Q: The target is an AraC-type arabinose-binding/dimerisation domain-containing protein from an Alphaproteobacteria bacterium.

Target sequence: MERAAFEARVREQGFDEIVERAMPANEVNAMHAHDFDAQILIVAGQMTMRREFGEHVFHTGEICEITAGTLHEERAGPLGATYVAGRRRRIMAAQ

Starting antibody Fv: VH: EVQLQESGPSLVKPSQTLSLTCSVTGDSITSGFWSWIRKFPGNKLEYMGYIFGDGDTYYHPSLKSRISITRDTSKNQHYLQLSSVTTEDTATYYCANLQRDYWGEGTLVTVSA VL: DIVLTQSPATLSVTPGDSVSLSCRASQSVSDNLHWYQQKSHESPRLLIKYATTLMSGIPSRFSGSGSGTDFTLSINSVETEDFGMYFCQQVKTGNGTFGGGTKLEIK

Here is the predicted structure of the unmutated complex.
Amino acid sequence: MERAAFEARVREQGFDEIVERAMPANEVNAMHAHDFDAQILIVAGQMTMRREFGEHVFHTGEICEITAGTLHEERAGPLGATYVAGRRRRIMAAQ
Amino acid sequence: EVQLQESGPSLVKPSQTLSLTCSVTGDSITSGFWSWIRKFPGNKLEYMGYIFGDGDTYYHPSLKSRISITRDTSKNQHYLQLSSVTTEDTATYYCANLQRDYWGEGTLVTVSA
Amino acid sequence: DIVLTQSPATLSVTPGDSVSLSCRASQSVSDNLHWYQQKSHESPRLLIKYATTLMSGIPSRFSGSGSGTDFTLSINSVETEDFGMYFCQQVKTGNGTFGGGTKLEIK
């Protein structure tokens, strides 16, 4: 998917925070979770996502989806990984 | 060689707590995801949840009020507790590490008055 | 919640036949779809992860295809050791929902 089309689509779906990250070759972001949903487009290189159900490799042009609270680890490929992420935070009603 | 083995009572009365142990040999439970899956009569599988090596847990929403997964790292064991059981909880219970495709042999637990 | 519908419920075949097992999701799971085999009196075994990736040690007669909502597990030239249950699992969400299974049995 092209970057501009991805950004337009995820904004339509309420992912209004757009961030870009570049990971050096073989960098590992250790197992963690966020309090937001994310959709992630790989724009250069590749990224391996590890979750409880296994490892999934995402190449350039592919989209990874992560729901809030899901434990995951990211590993950049041998040529690194650059990605664009749309983030969506849930607004909890005050009680 | 990694082995997972379930143990616990095969018969539990309604309203009681189902308690199972998963004993792991050949790998450490202090890393990775350690899960429980059950298979109902009629071959329906249900993913119940996990404990991660740092102690974080995830529970299937349908079980969230009744389930607890815990561990004892000194014994290399993790545990399933399911409270307020009914006959609908009758199933074969498996412990697993799904990332590595490790499964126990499964243990049948019957919930009956 | 995501619902997975497997069809047919039962396939009766002769060894050597080629078969296709269907898994349909109630909403897109992209390629977040695993296939398991469970033979009688055994634990499940992962055959295919993420719709198409054949696990190490699984015979090449097994293959997976599909994306989004429609997925297929194919077995080229069924062998006697292949009879048993086959389940799909969505791995998009933490719910890890399984399909109802397809029984592959000897005719």

A: All structures and changes in binding described here are predictions, not measurements.

Q: Numbering each chain sequentially, what happens with heavy-chain Phe33 to Gly, light-chain His34 to Tyr and light-chain Lys49 to Arg?

A: The variant underperforms badly in silico, with no reliable pose. Phe33 lies against target Met31, Arg51, Glu52 and Leu71, His34 meets target Phe53, and Lys49 only grazes target Glu55. Glycine removes a broad packing surface and tyrosine may crowd Phe53, but their effects cannot be separated.

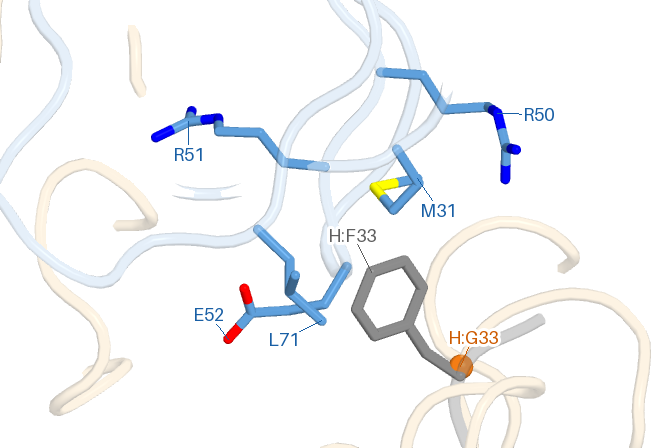
Heavy-chain Phe33 to Gly, overlaid on the earlier pose, with the old side chain gray, the new orange, and target Met31, Arg51, Glu52 and Leu71 blue. The close-ups each come from a single predicted structure, whose polar contacts are dashed; a bond that most other predictions lack is treated as absent in the text.

Q: What about heavy-chain Tyr50 to Leu?

A: It comes out far behind the starting design in the prediction. Tyr50, in CDR-H2, rests against target Glu52 and Leu71, and with leucine no dependable pose emerges. A shorter, branched side chain probably cannot cover both as the flat ring does.

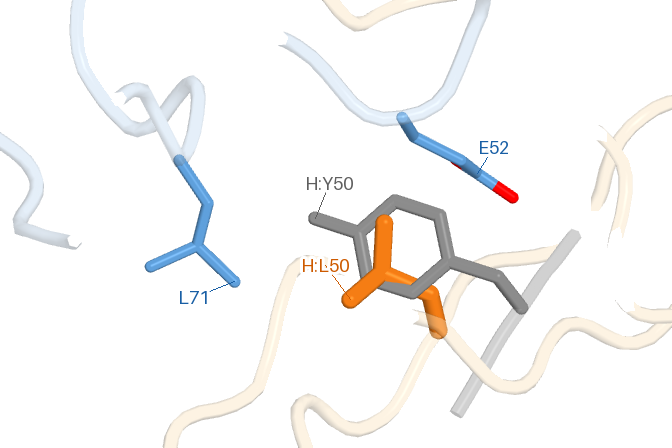
Heavy-chain Tyr50 to Leu beside target Glu52 and Leu71.

Q: And light-chain Val91 to Glu?

A: This underperforms by a wide margin in silico, leaving the pose uncertain. Val91, in CDR-L3, touches target Phe53 and hydrogen-bonds through its backbone to target Arg51. Glutamate likely pays a penalty for burying a charge against the phenyl ring.

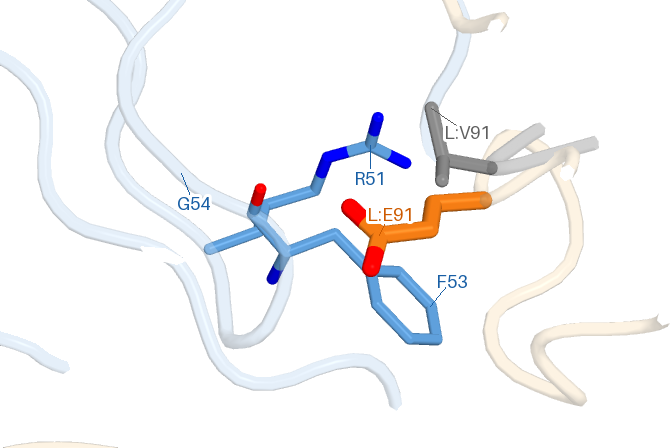
Light-chain Val91 to Glu, overlaid on the earlier pose, near target Arg51 and Phe53.

Q: How do heavy-chain Phe52 to Tyr, heavy-chain Gln99 to Phe and light-chain Asn32 to Asp fare together?

A: They outperform the start in silico, giving the best design so far. Tyr52 retains the packing against target Met31 and Leu71. Phe99 gives up glutamine's hydrogen bond to target Arg50, but lies across Arg50, Gly54 and now Glu55, keeping the backbone hydrogen bond with target Glu52. Asp32 turns a hydrogen bond with target Arg51 into a salt bridge.

Two light-chain hydrogen bonds disappear, from Asp31 to target His56 and from the Lys92 backbone to target Arg51. Broader packing and charge pairing may outweigh these losses, though no replacement can be credited alone.

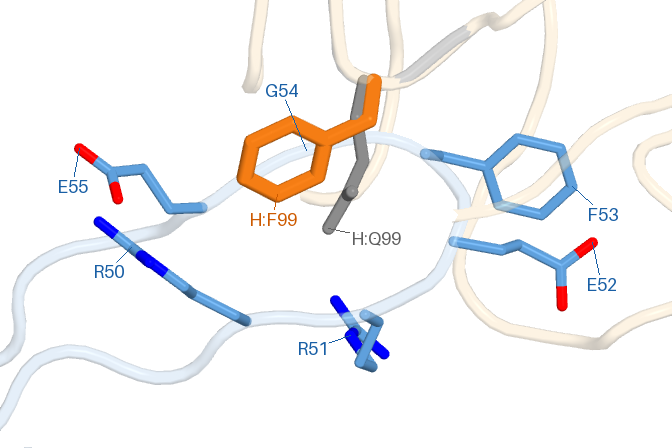
Heavy-chain Gln99 to Phe among target Arg50, Glu52, Gly54 and Glu55.

Q: What does light-chain Gly94 to Ser do?

A: Serine comes out ahead in the prediction and is carried forward. Glycine in this CDR-L3 position only brushes target Glu52 and Phe53, whereas serine hydrogen-bonds to Glu52. Its hydroxyl seems to give the acid a partner while adding little bulk.

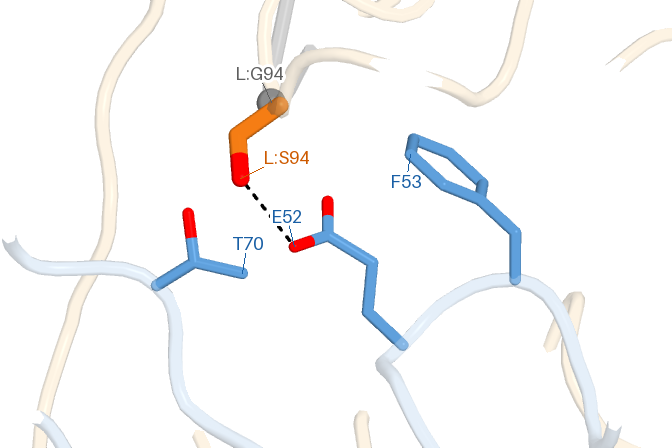
Light-chain Gly94 to Ser near target Glu52 and Phe53.

Q: And light-chain Thr52 to Ser?

A: The prediction is essentially level with the best design so far, so threonine stays. Neither residue makes lasting contact with the target from this CDR-L2 position.

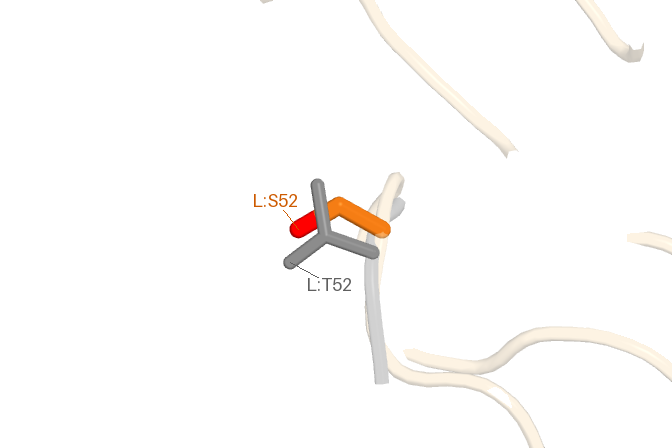
Light-chain Thr52 to Ser, with no target residue close enough to draw.

Q: What follows from light-chain Asp32 to Tyr?

A: The design falls far behind in the prediction and has no trustworthy pose. Tyrosine removes the CDR-L1 salt bridge to target Arg51 and puts a large ring where only the small asparagine and aspartate have sat. Lost charge, crowding or both could be responsible.

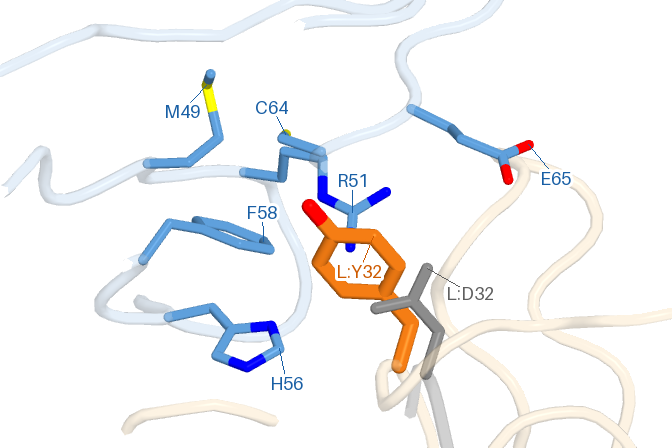
Light-chain Asp32 to Tyr, overlaid on the earlier pose, near target Arg51, His56 and Glu65.

Q: How about light-chain Ser30 to Asn?

A: It performs about the same in silico and is not adopted. Serine scarcely reaches target Glu65, while asparagine hydrogen-bonds to it. A bond at the rim may add little because water competes for both partners.

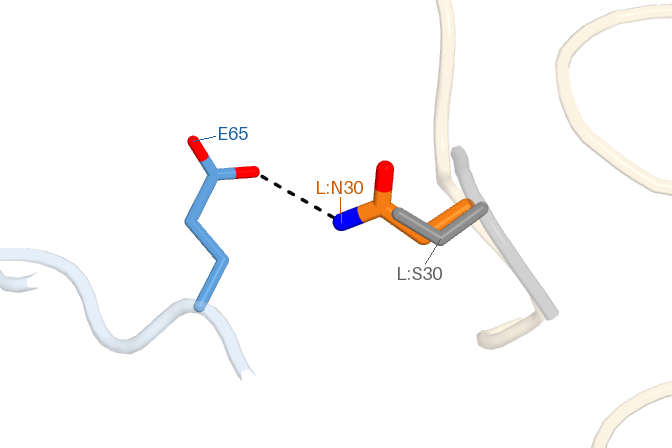
Light-chain Ser30 to Asn beside target Glu65.

Q: What of heavy-chain Tyr50 to Met, heavy-chain Tyr52 to Trp and light-chain Tyr50 to Ser?

A: Together they underperform heavily in silico, and no convincing pose remains. The heavy-chain tyrosines between them cover target Met31, Glu52 and Leu71. The light-chain tyrosine lies along target Gly54, Glu55 and His56 and hydrogen-bonds to the Gly54 backbone. Serine is probably too short for that job, while methionine and tryptophan reshape the other patch.

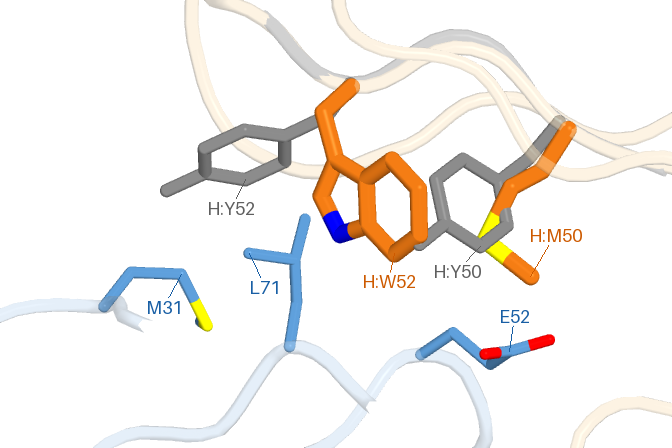
Heavy-chain Tyr52 to Trp and Tyr50 to Met, overlaid on the earlier pose, near target Met31, Glu52 and Leu71.

Q: And heavy-chain Phe33 to Arg, heavy-chain Phe99 to Leu and light-chain Gly96 to Asn?

A: This variant comes out far behind in the prediction, and it docks differently. Arg33 leaves the patch around target Met31 and Leu71 and forms salt bridges with target Asp16 and Glu17, close to the like charge of target Arg89. Leu99 also moves to Asp16 and Glu17, and Asn96 loses glycine's faint contact with target Phe53. The new charge pairs apparently do not make up for the original aromatic packing.

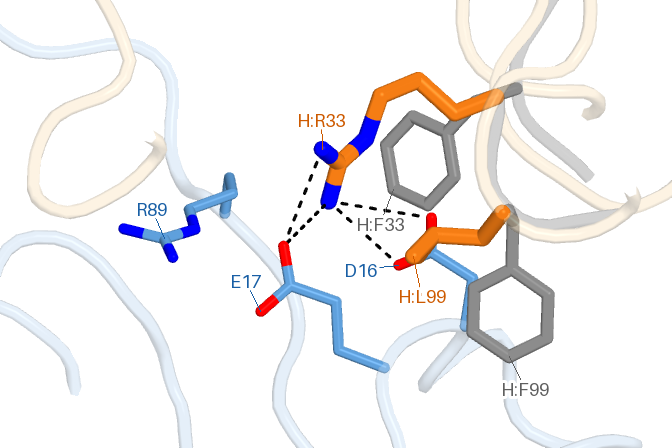
Heavy-chain Phe33 to Arg and Phe99 to Leu, with the old binder overlaid on the new pose, near target Asp16, Glu17 and Arg89.

Q: What happens with heavy-chain Leu98 to Ile, light-chain Ser30 to Val and light-chain Ser94 to Lys?

A: They underperform sharply in silico, with the pose unresolved. Leu98 presses on target Phe53, Ser30 is barely near target Glu65, and Ser94 hydrogen-bonds to target Glu52. Lysine could pair with that acid in principle but may be too long, and isoleucine's different branching may disturb the fit around Phe53.

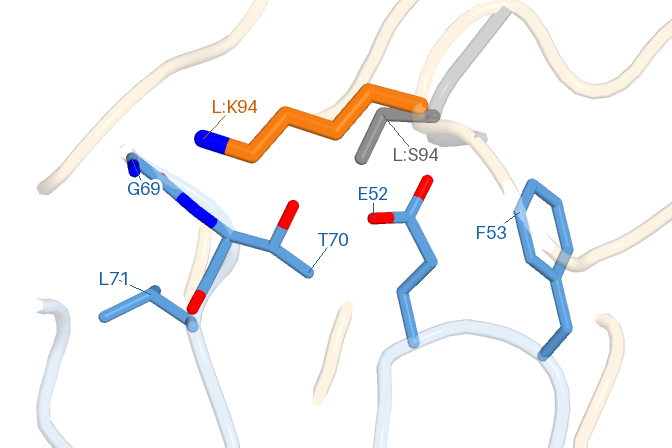
Light-chain Ser94 to Lys, overlaid on the earlier pose, near target Glu52, Phe53 and Thr70.

Q: What about heavy-chain Phe99 to Tyr, light-chain Asp31 to Ser and light-chain Gly96 to Tyr?

A: The prediction puts this set far behind, without a credible pose. Phe99 spans target Arg50, Gly54 and Glu55, while Asp31 and Gly96 only skim target His56 and Phe53, respectively. A ring replacing glycine so near Phe53 could clash, though the other replacements may contribute.

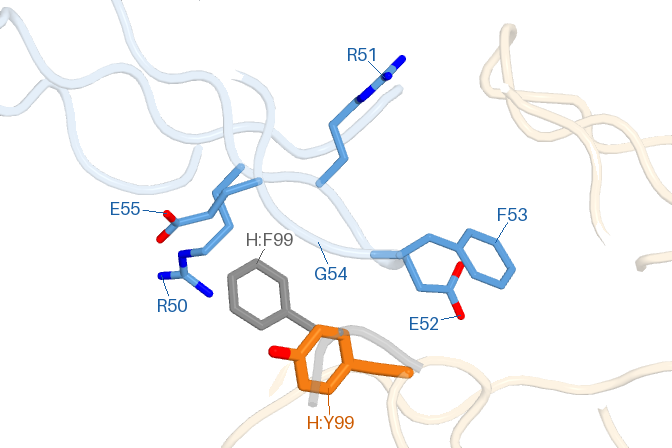
Heavy-chain Phe99 to Tyr among target Arg50, Glu52, Gly54 and Glu55.

Q: And light-chain Thr93 to Tyr?

A: There is no clear change in silico, so it is set aside. Threonine hardly touches target Phe53, while tyrosine reaches target Thr67. The ring is accommodated, but this extra packing seems to count for little by itself.

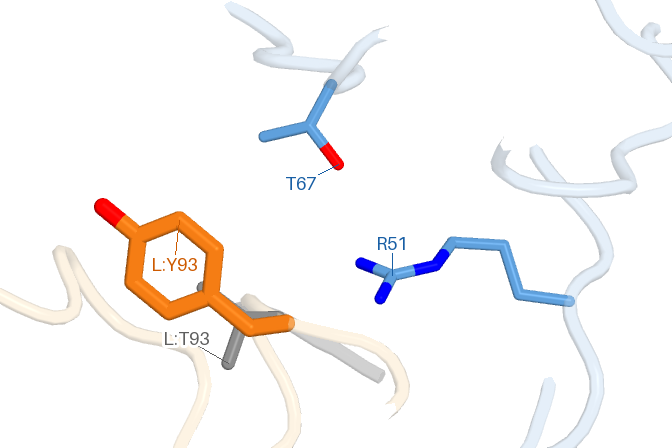
Light-chain Thr93 to Tyr near target Arg51 and Thr67.

Q: How does the light-chain combination of Ser30 to Asn, Met55 to Glu and Thr93 to Tyr do?

A: It outperforms the best design so far in silico, and all three replacements are kept. Asn30 again hydrogen-bonds to target Glu65 and Tyr93 rests on target Thr67, while position 55 has no stable target contact before or after. Two small benefits may add up, or Glu55 may act indirectly. The contacts do not settle which.

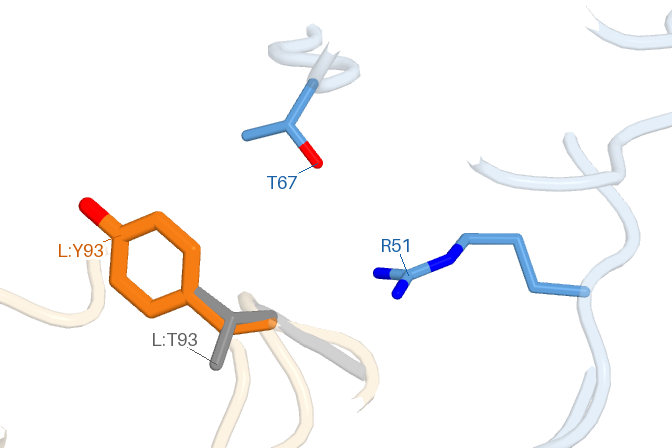
Light-chain Thr93 to Tyr with target Arg51 and Thr67.

Q: What comes of heavy-chain Tyr52 to Asn, light-chain Tyr50 to Arg and light-chain Gly96 to Thr?

A: The design comes out far behind in the prediction and cannot be placed reliably. It loses one ring from target Met31 and Leu71 and another from target Gly54 to His56, while adding bulk near target Phe53. Any attraction between arginine and target Glu55 appears insufficient to compensate.

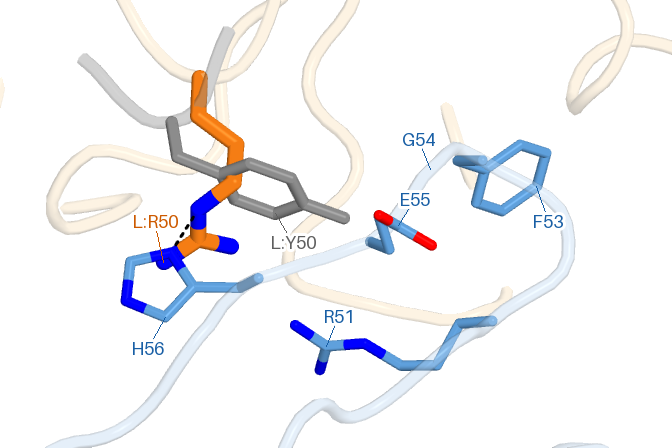
Light-chain Tyr50 to Arg along target Gly54, Glu55 and His56.

Q: And heavy-chain Tyr50 to Lys, heavy-chain Tyr52 to Ser and light-chain Asp32 to Tyr?

A: These underperform greatly in silico, with no settled pose. Both rings covering target Leu71 give way to polar side chains. Asp32 by now only grazes target His56, its salt bridge absent from the current model, so its loss may matter less than tyrosine's bulk.

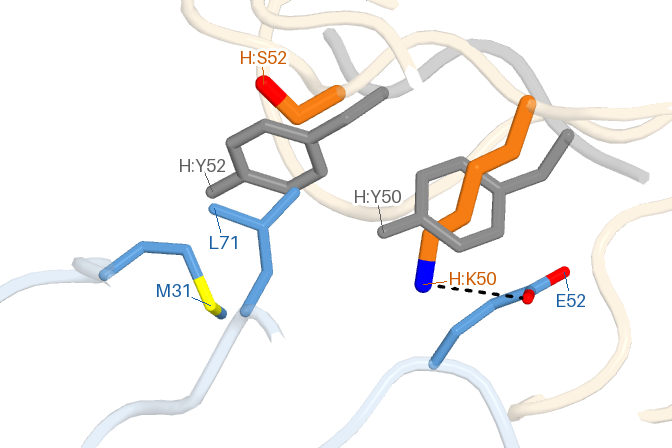
Heavy-chain Tyr50 to Lys and Tyr52 to Ser near target Met31, Glu52 and Leu71.

Q: What about heavy-chain Tyr50 to His, heavy-chain Leu98 to Phe and light-chain Val91 to Ile?

A: They come out far behind in the prediction, and the pose is again doubtful. Leu98 and Val91 both contact target Phe53, so enlarging them together may overfill its pocket. Histidine also offers target Glu52 and Leu71 a smaller, more polar ring.

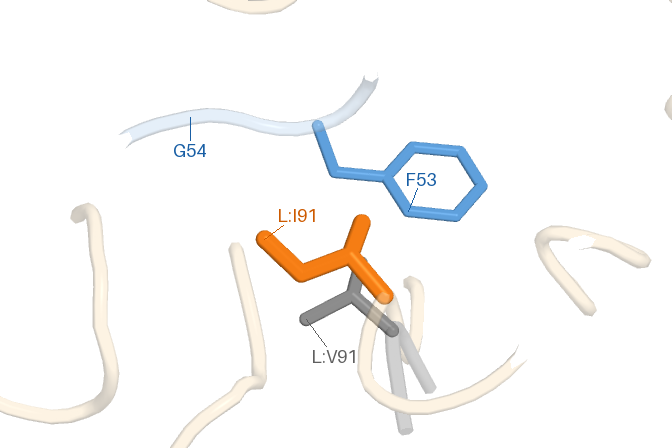
Light-chain Val91 to Ile, overlaid on the earlier pose, near target Phe53 and Gly54.

Q: Which design is best overall?

A: The one carrying heavy-chain Tyr52 and Phe99 with light-chain Asn30, Asp32, Glu55, Tyr93 and Ser94. It far outperforms the start in silico, and its interface is modelled with confidence.

Its sequence: VH: EVQLQESGPSLVKPSQTLSLTCSVTGDSITSGFWSWIRKFPGNKLEYMGYIYGDGDTYYHPSLKSRISITRDTSKNQHYLQLSSVTTEDTATYYCANLFRDYWGEGTLVTVSA VL: DIVLTQSPATLSVTPGDSVSLSCRASQSVNDDLHWYQQKSHESPRLLIKYATTLESGIPSRFSGSGSGTDFTLSINSVETEDFGMYFCQQVKYSNGTFGGGTKLEIK

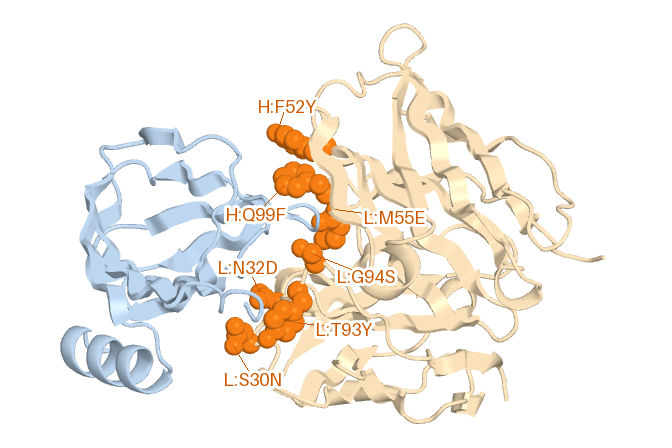
The final complex, with the target pale blue, the binder pale orange and side chains that differ from the start as orange spheres.

Q: What does this target want from a binder?

A: The predictions favor a snug pocket for target Phe53, lined by heavy-chain Tyr47 and Leu98 and light-chain His34, Gln89 and Val91. They favor aromatic rings on either side: heavy-chain Phe33, Tyr50 and Tyr52 over target Met31, Glu52 and Leu71, and heavy-chain Phe99 and light-chain Tyr50 along target Arg50 and Gly54 to His56.

The preferred polar partners are a small hydroxyl at light-chain 94 for target Glu52, the backbone of light-chain 91 and 92 for target Arg51, and light-chain Lys92 and Asn30 for target Glu65. Asn30 and light-chain Tyr93 appear in an improved design only as part of a combination.

The clearest things to avoid are leucine at heavy-chain 50, an acid at light-chain 91 and a bulky ring at light-chain 32. Less certainly, since the evidence comes from combined replacements, the predictions disfavor removing the other rings, enlarging light-chain Gly96 or crowding target Phe53.